Student: The target is a VOC domain-containing protein from Pseudomonadota: MKIDYIEFSSPELAATKDFFAQAFGWTFNDYGPEYQELADAGVSGGIASGPLAPPLVILKTDDLEAALEKIRAAGAEITKTIFDFPGGRRFEFREPGGTEMAVWSER

The starting antibody Fv, numbered sequentially along each chain, is: VH: QVQLQQPGTELVNPGASLKMSCKTSGYDFTFYGMHWVKQTPGQGLEWIGAISASDGETSYSQKFKGKATLTTDTSSSTAYMQLSSLTSEDSAVYYCARSGRGIMEYWGQGTSVTVSS VL: QIVLTQSPSSLAVSVGEKVTLSCKSSQSLKHPKFGVGFLAWYQQKSGRSPKLLLHWYNTRASGVPDRFTGSGSGTDFTLTISSVKAEDLAVYYCQQHYNSELTFGGGTKLEIK

Tutor: All the structures and binding outcomes here are computed predictions rather than measurements.

Student: Tell me whether heavy Phe31Tyr with light His31Phe/Phe38Leu affects binding.

Tutor: It seems to: predicted binding improves, making this the best design so far. Light Phe31 trades histidine's hydrogen bond to target Glu37 for packing against target Tyr31, Tyr35 and Glu37. Heavy Tyr31 still rests on target Gly50 and Pro51, and light Leu38 on target Tyr31. Covering the aromatic patch may help, but no substitution can be credited alone.

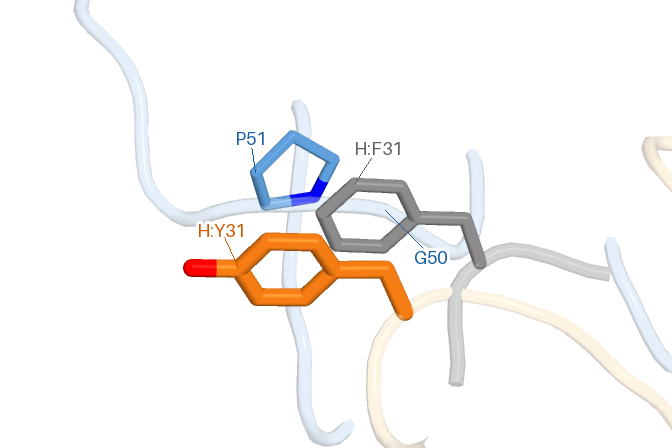
Heavy Phe31Tyr beside target Gly50 and Pro51, with the old side chain gray, the new one orange and target residues blue. Dashes in these pictures mark polar contacts in a single prediction; the discussion ignores those that don't recur across predictions.

Student: If we add light Phe31Met/Tyr98Ala, does the antibody hold on any differently?

Tutor: Yes, it is predicted to hold on better, and this mutant becomes the best design so far. Light Met31 loses the ring's contacts, and light Ala98 only grazes target Tyr31, where tyrosine packed. Meanwhile, heavy Ser52 and Ser54 gain hydrogen bonds to target Ser49. Less bulk may let the antibody settle differently, though the local contacts don't explain the gain.

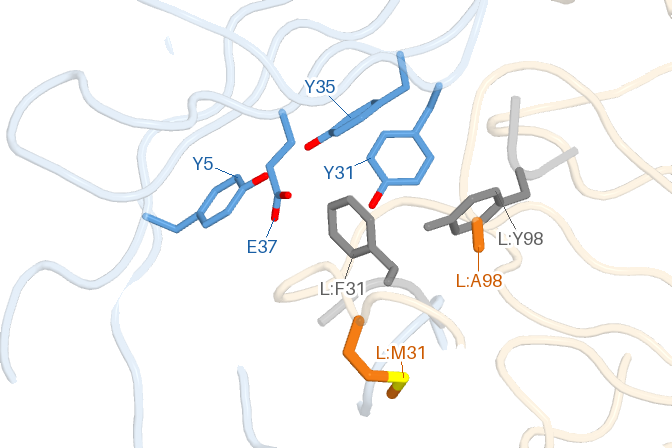
Light Phe31Met/Tyr98Ala with target Tyr5, Tyr31, Tyr35 and Glu37.

Student: Is light Gly35Met/Trp56Ile harmful or helpful to the complex?

Tutor: Very harmful, in the prediction, so it is dropped. Light Met35 reaches target Tyr35 but loses glycine's backbone hydrogen bond to target Pro86. Light Ile56 touches target Phe85 and Pro86, where tryptophan covered Pro86 and Gly87. Either substitution could spoil the fit around that target loop.

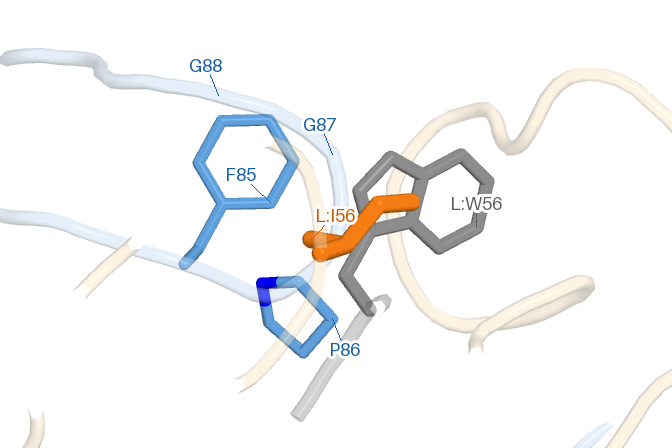
Light Trp56Ile with target Phe85, Pro86 and Gly87.

Student: How would heavy Ser52Gly/Asp55Phe with light Gly35Tyr change the interaction?

Tutor: It would be expected to weaken it greatly. The pose shifts, heavy Gly52 loses serine's hydrogen bond to target Ser49, and heavy Phe55, now against target Ala15, cannot replace aspartate's bonds to the backbone of target Leu13 and Ala14. Light Tyr35 meets target Tyr31 and Tyr35 but forfeits the Pro86 backbone bond. The added rings apparently don't compensate.

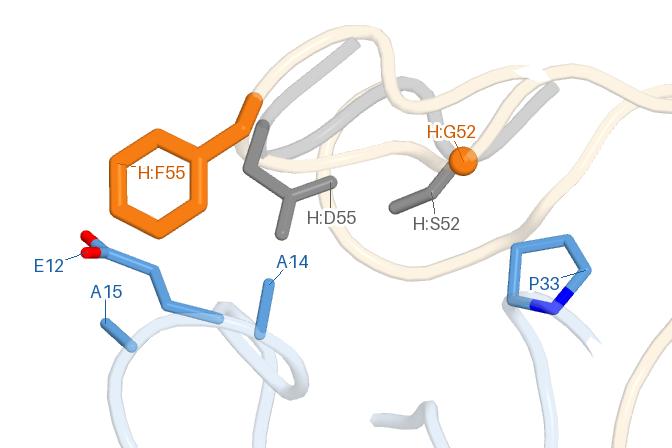
Heavy Ser52Gly/Asp55Phe with target Glu12, Ala14, Ala15 and Pro33, the old binder overlaid on the new pose.

Student: Should heavy Ser52Trp with light Phe34Val be considered a downgrade from the best design so far?

Tutor: Yes, a large predicted downgrade. Light Phe34 sits among target Tyr5, Ile58, Phe85 and Trp104; valine loses Phe85, though its backbone bonds to target Arg90. Heavy Trp52 adds contact with target Glu34, but the pose moves and heavy Asp55 loses its bonds to the target backbone. I suspect an underfilled hydrophobic pocket, crowding by tryptophan, or both.

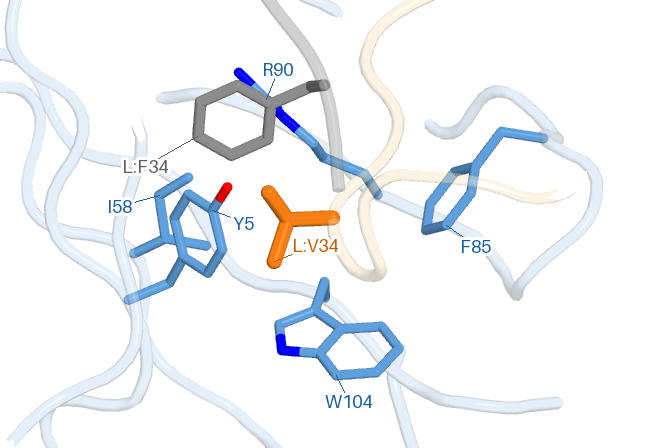
Light Phe34Val with target Tyr5, Ile58, Phe85, Arg90 and Trp104, the old binder overlaid on the new pose.

Student: Does heavy Ala50Gly with light Gly35Asp/Trp56Phe make a better or a worse binder?

Tutor: A worse one, as modelled. Heavy Gly50 lacks the methyl group that touched target Pro33, light Asp35 loses the backbone bond to target Pro86, and light Phe56 covers Pro86 but no longer Gly87. Methionine, tyrosine and aspartate at light 35 all lose that bond, suggesting it depends on glycine's flexibility or small size.

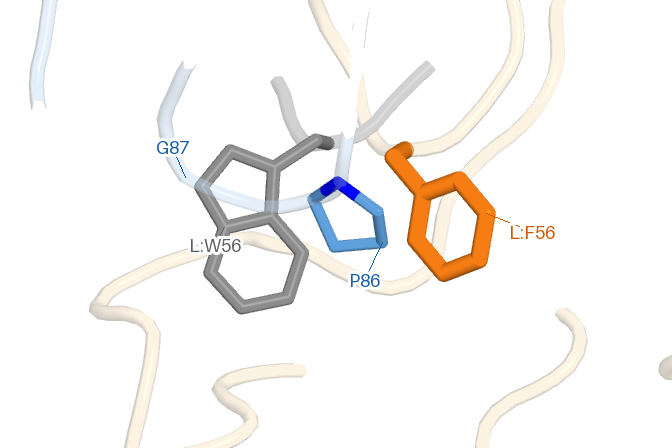
Light Trp56Phe with target Pro86 and Gly87.

Student: Tell me whether heavy Ala50Arg/Ile103Val affects binding.

Tutor: It seems to: predicted binding weakens sharply. Heavy Arg50 keeps contact with target Pro33 and adds a salt bridge to Glu34, while heavy Val103 loses a faint contact with target Pro86. However, the pose shifts, and heavy Ser52 and Ser54 lose contacts. Accommodating the long arginine may cost more than its charge pairing returns.

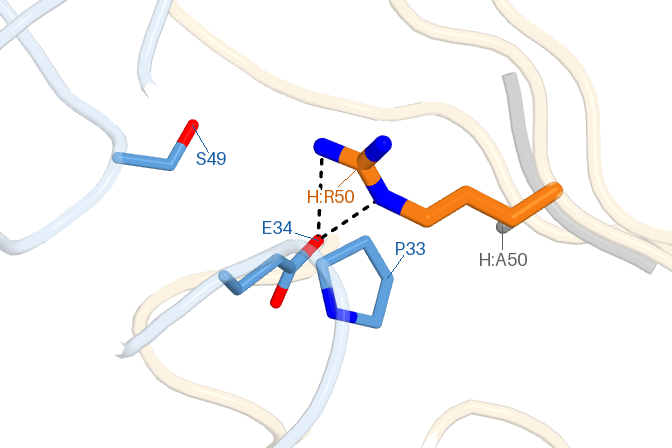
Heavy Ala50Arg with target Pro33, Glu34 and Ser49, the old binder overlaid on the new pose.

Student: If we swap in heavy Ser54Trp/Ser99Asp, does the hold change?

Tutor: Yes, the modelled hold is far weaker. Heavy Ser99 hydrogen-bonds to target Glu34, whereas aspartate puts a negative charge beside it, and heavy His35 loses its Glu34 bond too. Heavy Trp54 spreads over target Pro11, Gly50 and Pro51, exchanging serine's bonds to Pro11 and Ser49 for one to Gly50. Repulsion is a plausible cause, though it isn't isolated.

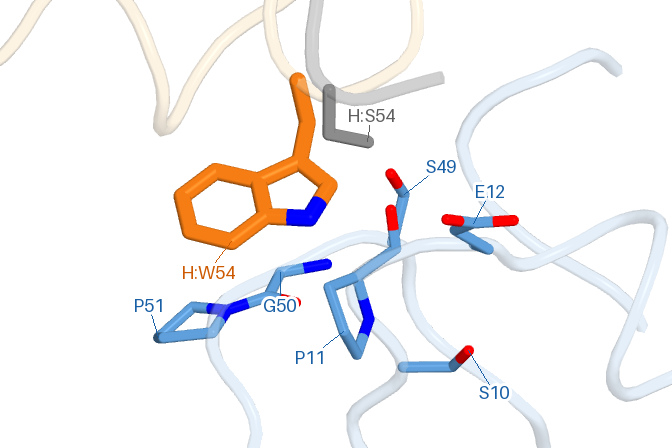
Heavy Ser54Trp with target Pro11, Ser49, Gly50 and Pro51.

Student: Is heavy Ser52Ala/Glu57Gly with light Lys33Arg harmful or helpful?

Tutor: Neither; it is predicted to be roughly neutral and isn't kept. Light Arg33 preserves lysine's salt bridge to target Asp4 and its contact with Tyr5, so either long, positive side chain seems to serve. Heavy Ala52 loses the bond to target Ser49, and heavy Gly57 the contact with target Ala14, suggesting neither is essential.

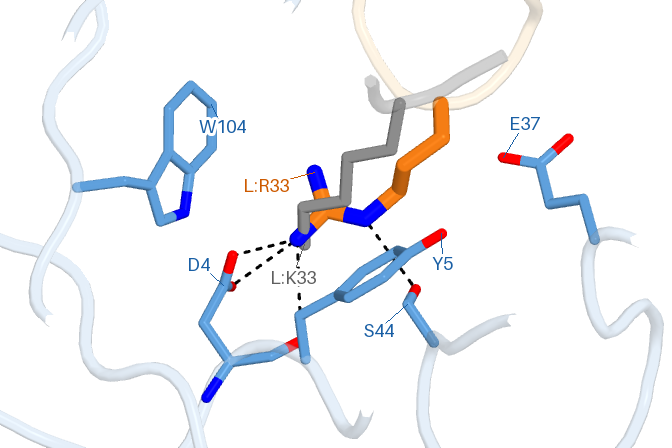
Light Lys33Arg with target Asp4, Tyr5, Glu37, Ser44 and Trp104.

Student: How would heavy Ser54Asp/Thr58Ser change the interaction?

Tutor: It would weaken it, by the prediction. Heavy Asp54 still touches target Pro11 but loses the hydrogen bonds to its backbone and to target Ser49, perhaps because a carboxylate cannot donate them as a hydroxyl can. Heavy Ser58 gives up only a glancing contact with target Pro33.

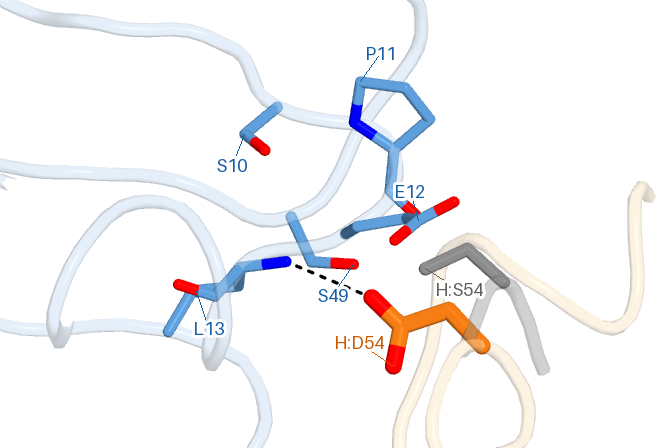
Heavy Ser54Asp with target Pro11, Glu12 and Ser49.

Student: Should heavy Ser54Gln with light Ala98Ile count as a downgrade?

Tutor: Yes, a steep one in the model. Heavy Gln54 keeps serine's partners and adds bonds to the backbone of target Ser10 and Leu13, while light Ile98, like alanine, only brushes the target. Elsewhere, heavy His35 loses its bond to target Glu34, and heavy Asp55 its contact with target Glu12. With gains as well as losses, the contacts don't explain so large a drop.

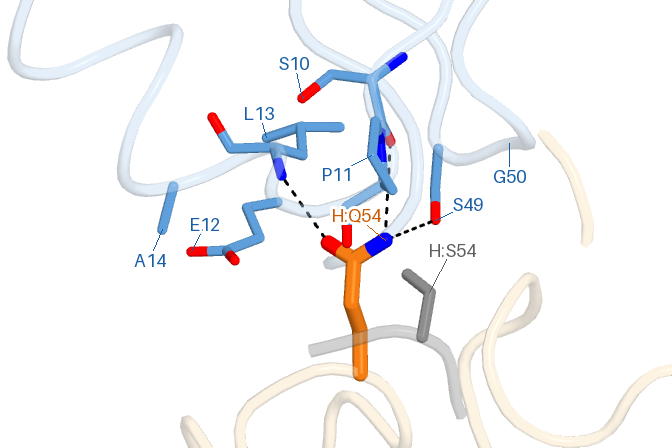
Heavy Ser54Gln with target Ser10, Pro11, Leu13 and Ser49.

Student: Does heavy Tyr31Val/Ile103Leu give a better or a worse binder?

Tutor: A worse binder is predicted. Heavy Val31 still meets target Pro51, and heavy Leu103 loses a marginal contact with target Pro86. More changes across the interface, where light Gly35 and His55 let go of target Pro86, and light Trp56 of target Gly87. The harm may therefore be indirect.

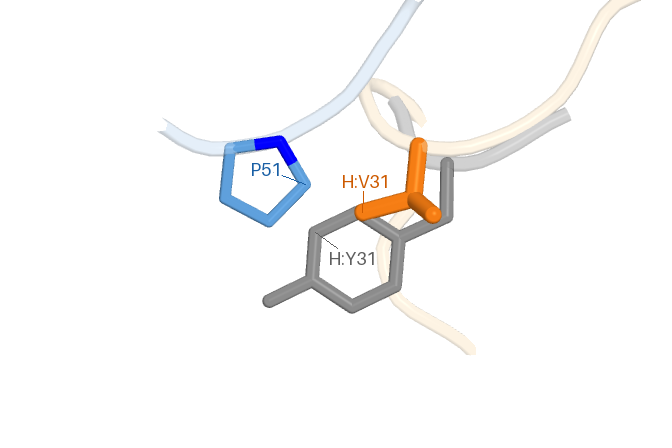
Heavy Tyr31Val with target Pro51.

Student: Tell me whether heavy Ala50Phe/Gly100His with light Thr59His affects binding.

Tutor: It doesn't appear to: computed binding is about the same, and the best design so far stays. Heavy Phe50 extends from target Pro33 to Glu34, heavy His100 remains at the fringe of Glu34, and light His59 lies against target Asp84 as threonine does. Heavy 50 can apparently accept a ring, so size alone is unlikely to explain the arginine mutant.

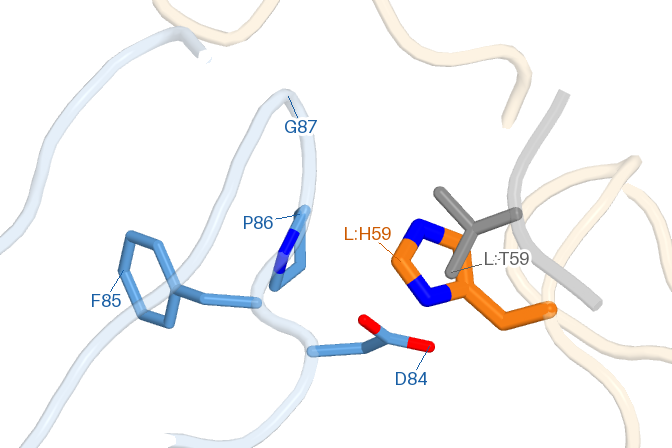
Light Thr59His with target Asp84, Phe85 and Pro86.

Student: With heavy Glu57Leu/Ser99His and light Ala98Tyr, does it hold on any differently?

Tutor: Yes, it is predicted to lose much of its hold. No reliable pose emerges, so the new contacts are unknown. Beforehand, heavy Glu57 touches target Ala14, heavy Ser99 bonds to target Glu34, and light Ala98 skims target Tyr31. Both mutants replacing heavy Ser99 fare very badly, hinting that its small hydroxyl side chain matters.

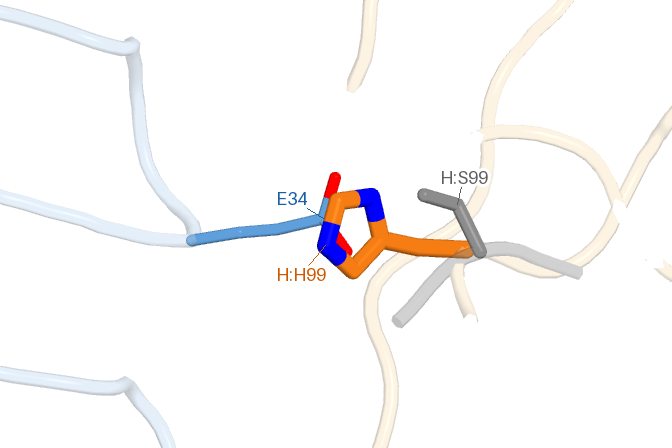
Heavy Ser99His with target Glu34, the mutant overlaid on the earlier design's pose.

Student: Is heavy Arg101Ile/Gly102Tyr harmful or helpful?

Tutor: Harmful, according to the prediction. In CDR-H3, heavy Arg101 forms a salt bridge with target Glu7 and lies against target Tyr35, and both original residues bond through their backbones to target Glu34. Isoleucine makes no lasting contact, while heavy Tyr102 swaps its bond for packing with target Tyr31 and Tyr35. That seems a poor exchange for the polar anchors.

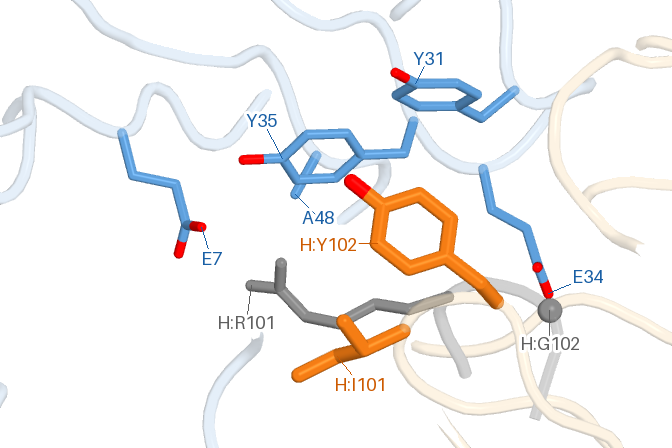
Heavy Arg101Ile/Gly102Tyr with target Glu7, Tyr31, Glu34 and Tyr35.

Student: How would light Trp56Thr/Arg60His change the interaction?

Tutor: It would be expected to weaken it. Light Thr56 keeps target Pro86 but loses Gly87, and light Gly35 loses its backbone bond to Pro86. Neither residue at light 60 engages the target consistently. Every mutant that shrinks light Trp56 does worse, suggesting the broad ring suits this loop, although each carries other substitutions.

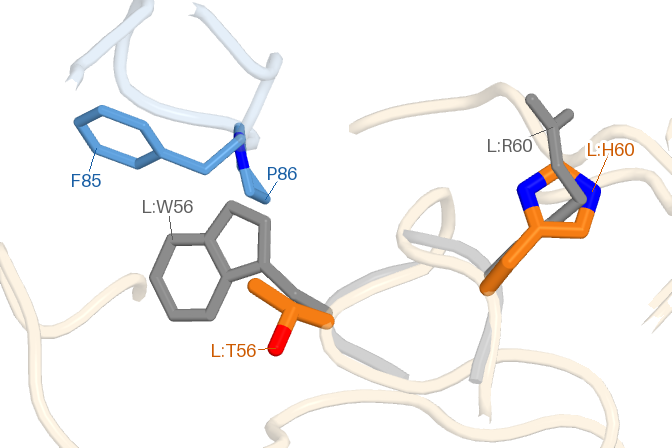
Light Trp56Thr/Arg60His with target Phe85 and Pro86, the old binder overlaid on the new pose.

Student: Should heavy Tyr32Arg with light Pro32Lys be considered a downgrade?

Tutor: No, a predicted upgrade, and it becomes the best design so far. Light Pro32 rests against target Tyr31, whereas lysine makes a backbone hydrogen bond to it. Nearby, light Met31, Lys33 and Phe34 gain contacts with target Tyr31, Ser44 and Pro86, respectively, though the heavy chain's serines lose their bonds to target Ser49. Heavy 32 has no stable contact before or after. Removing proline's constraint may help CDR-L1 settle, and added positive charge may suit this acidic surface.

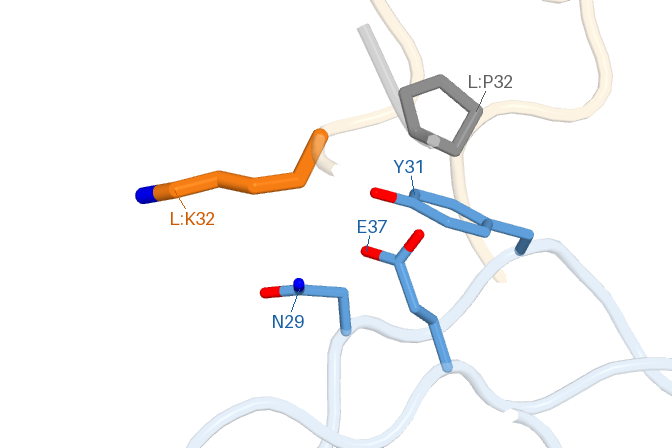
Light Pro32Lys with target Asn29, Tyr31 and Glu37.

Student: Does light Leu29Val/Asn99Thr turn that design into a better or a worse binder?

Tutor: A worse one, as computed, so it is set aside. Light 29 has no regular target contact in either form, and light Thr99 grazes target Asp30 and Tyr31, where asparagine also brushed Gly32. These small differences don't explain the result; the original residues may support the loops' shapes.

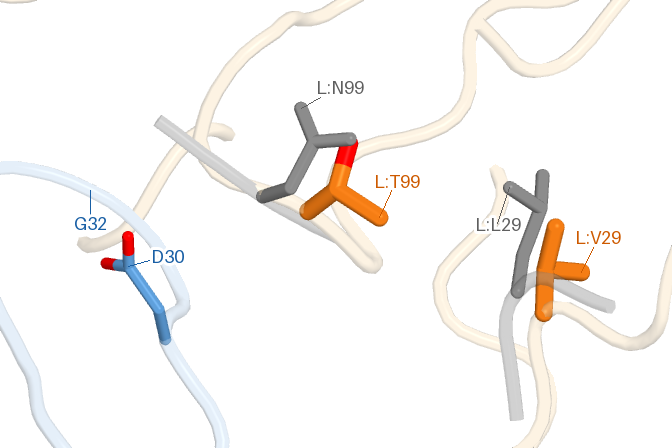
Light Leu29Val/Asn99Thr with target Asp30 and Gly32.

Student: Which design is best overall?

Tutor: The one carrying heavy Phe31Tyr/Tyr32Arg and light His31Met/Pro32Lys/Phe38Leu/Tyr98Ala. It is predicted to bind far better than the start, with a confidently modelled interface. Its sequence is: VH: QVQLQQPGTELVNPGASLKMSCKTSGYDFTYRGMHWVKQTPGQGLEWIGAISASDGETSYSQKFKGKATLTTDTSSSTAYMQLSSLTSEDSAVYYCARSGRGIMEYWGQGTSVTVSS VL: QIVLTQSPSSLAVSVGEKVTLSCKSSQSLKMKKFGVGLLAWYQQKSGRSPKLLLHWYNTRASGVPDRFTGSGSGTDFTLTISSVKAEDLAVYYCQQHANSELTFGGGTKLEIK

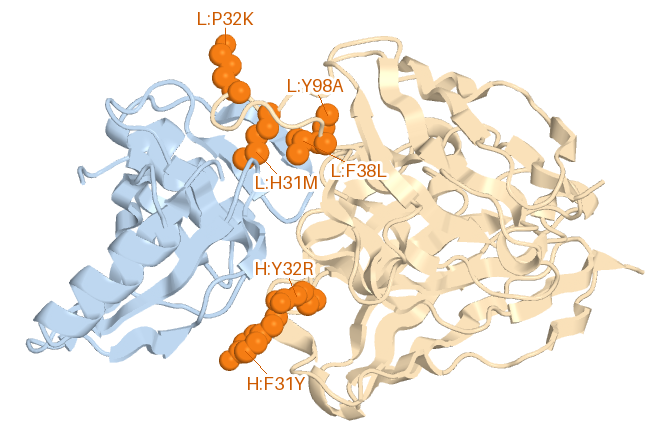
The whole final complex, with the target pale blue, the binder pale orange and side chains that differ from the start as orange spheres.

Student: So what does this target want from a binder?

Tutor: The predictions favor positive side chains facing its acidic residues: heavy Arg101 at target Glu7, and lysine or arginine at light 33 for target Asp4. Around target Glu34, they favor hydrogen bonds from heavy His35, heavy Ser99 and the backbone of heavy Gly102. Small hydroxyl side chains suit heavy 54, beside target Pro11, and light 100, beside target Asp30.

They also favor aromatic bulk in particular places: light Phe34 among target Tyr5, Phe85 and Trp104, and light Trp56 over the target's Pro86 loop, with glycine kept at light 35. Near target Tyr31, the preferred combination is light Met31, Lys32, Leu38 and Ala98, none of them aromatic.

Because the substitutions come in groups, these preferences are inferences. They argue against negative charge beside target Glu34, larger residues at heavy 54, heavy 99 or light 35, smaller ones at light 34 or 56, and new contacts that come at the price of shifting the whole pose.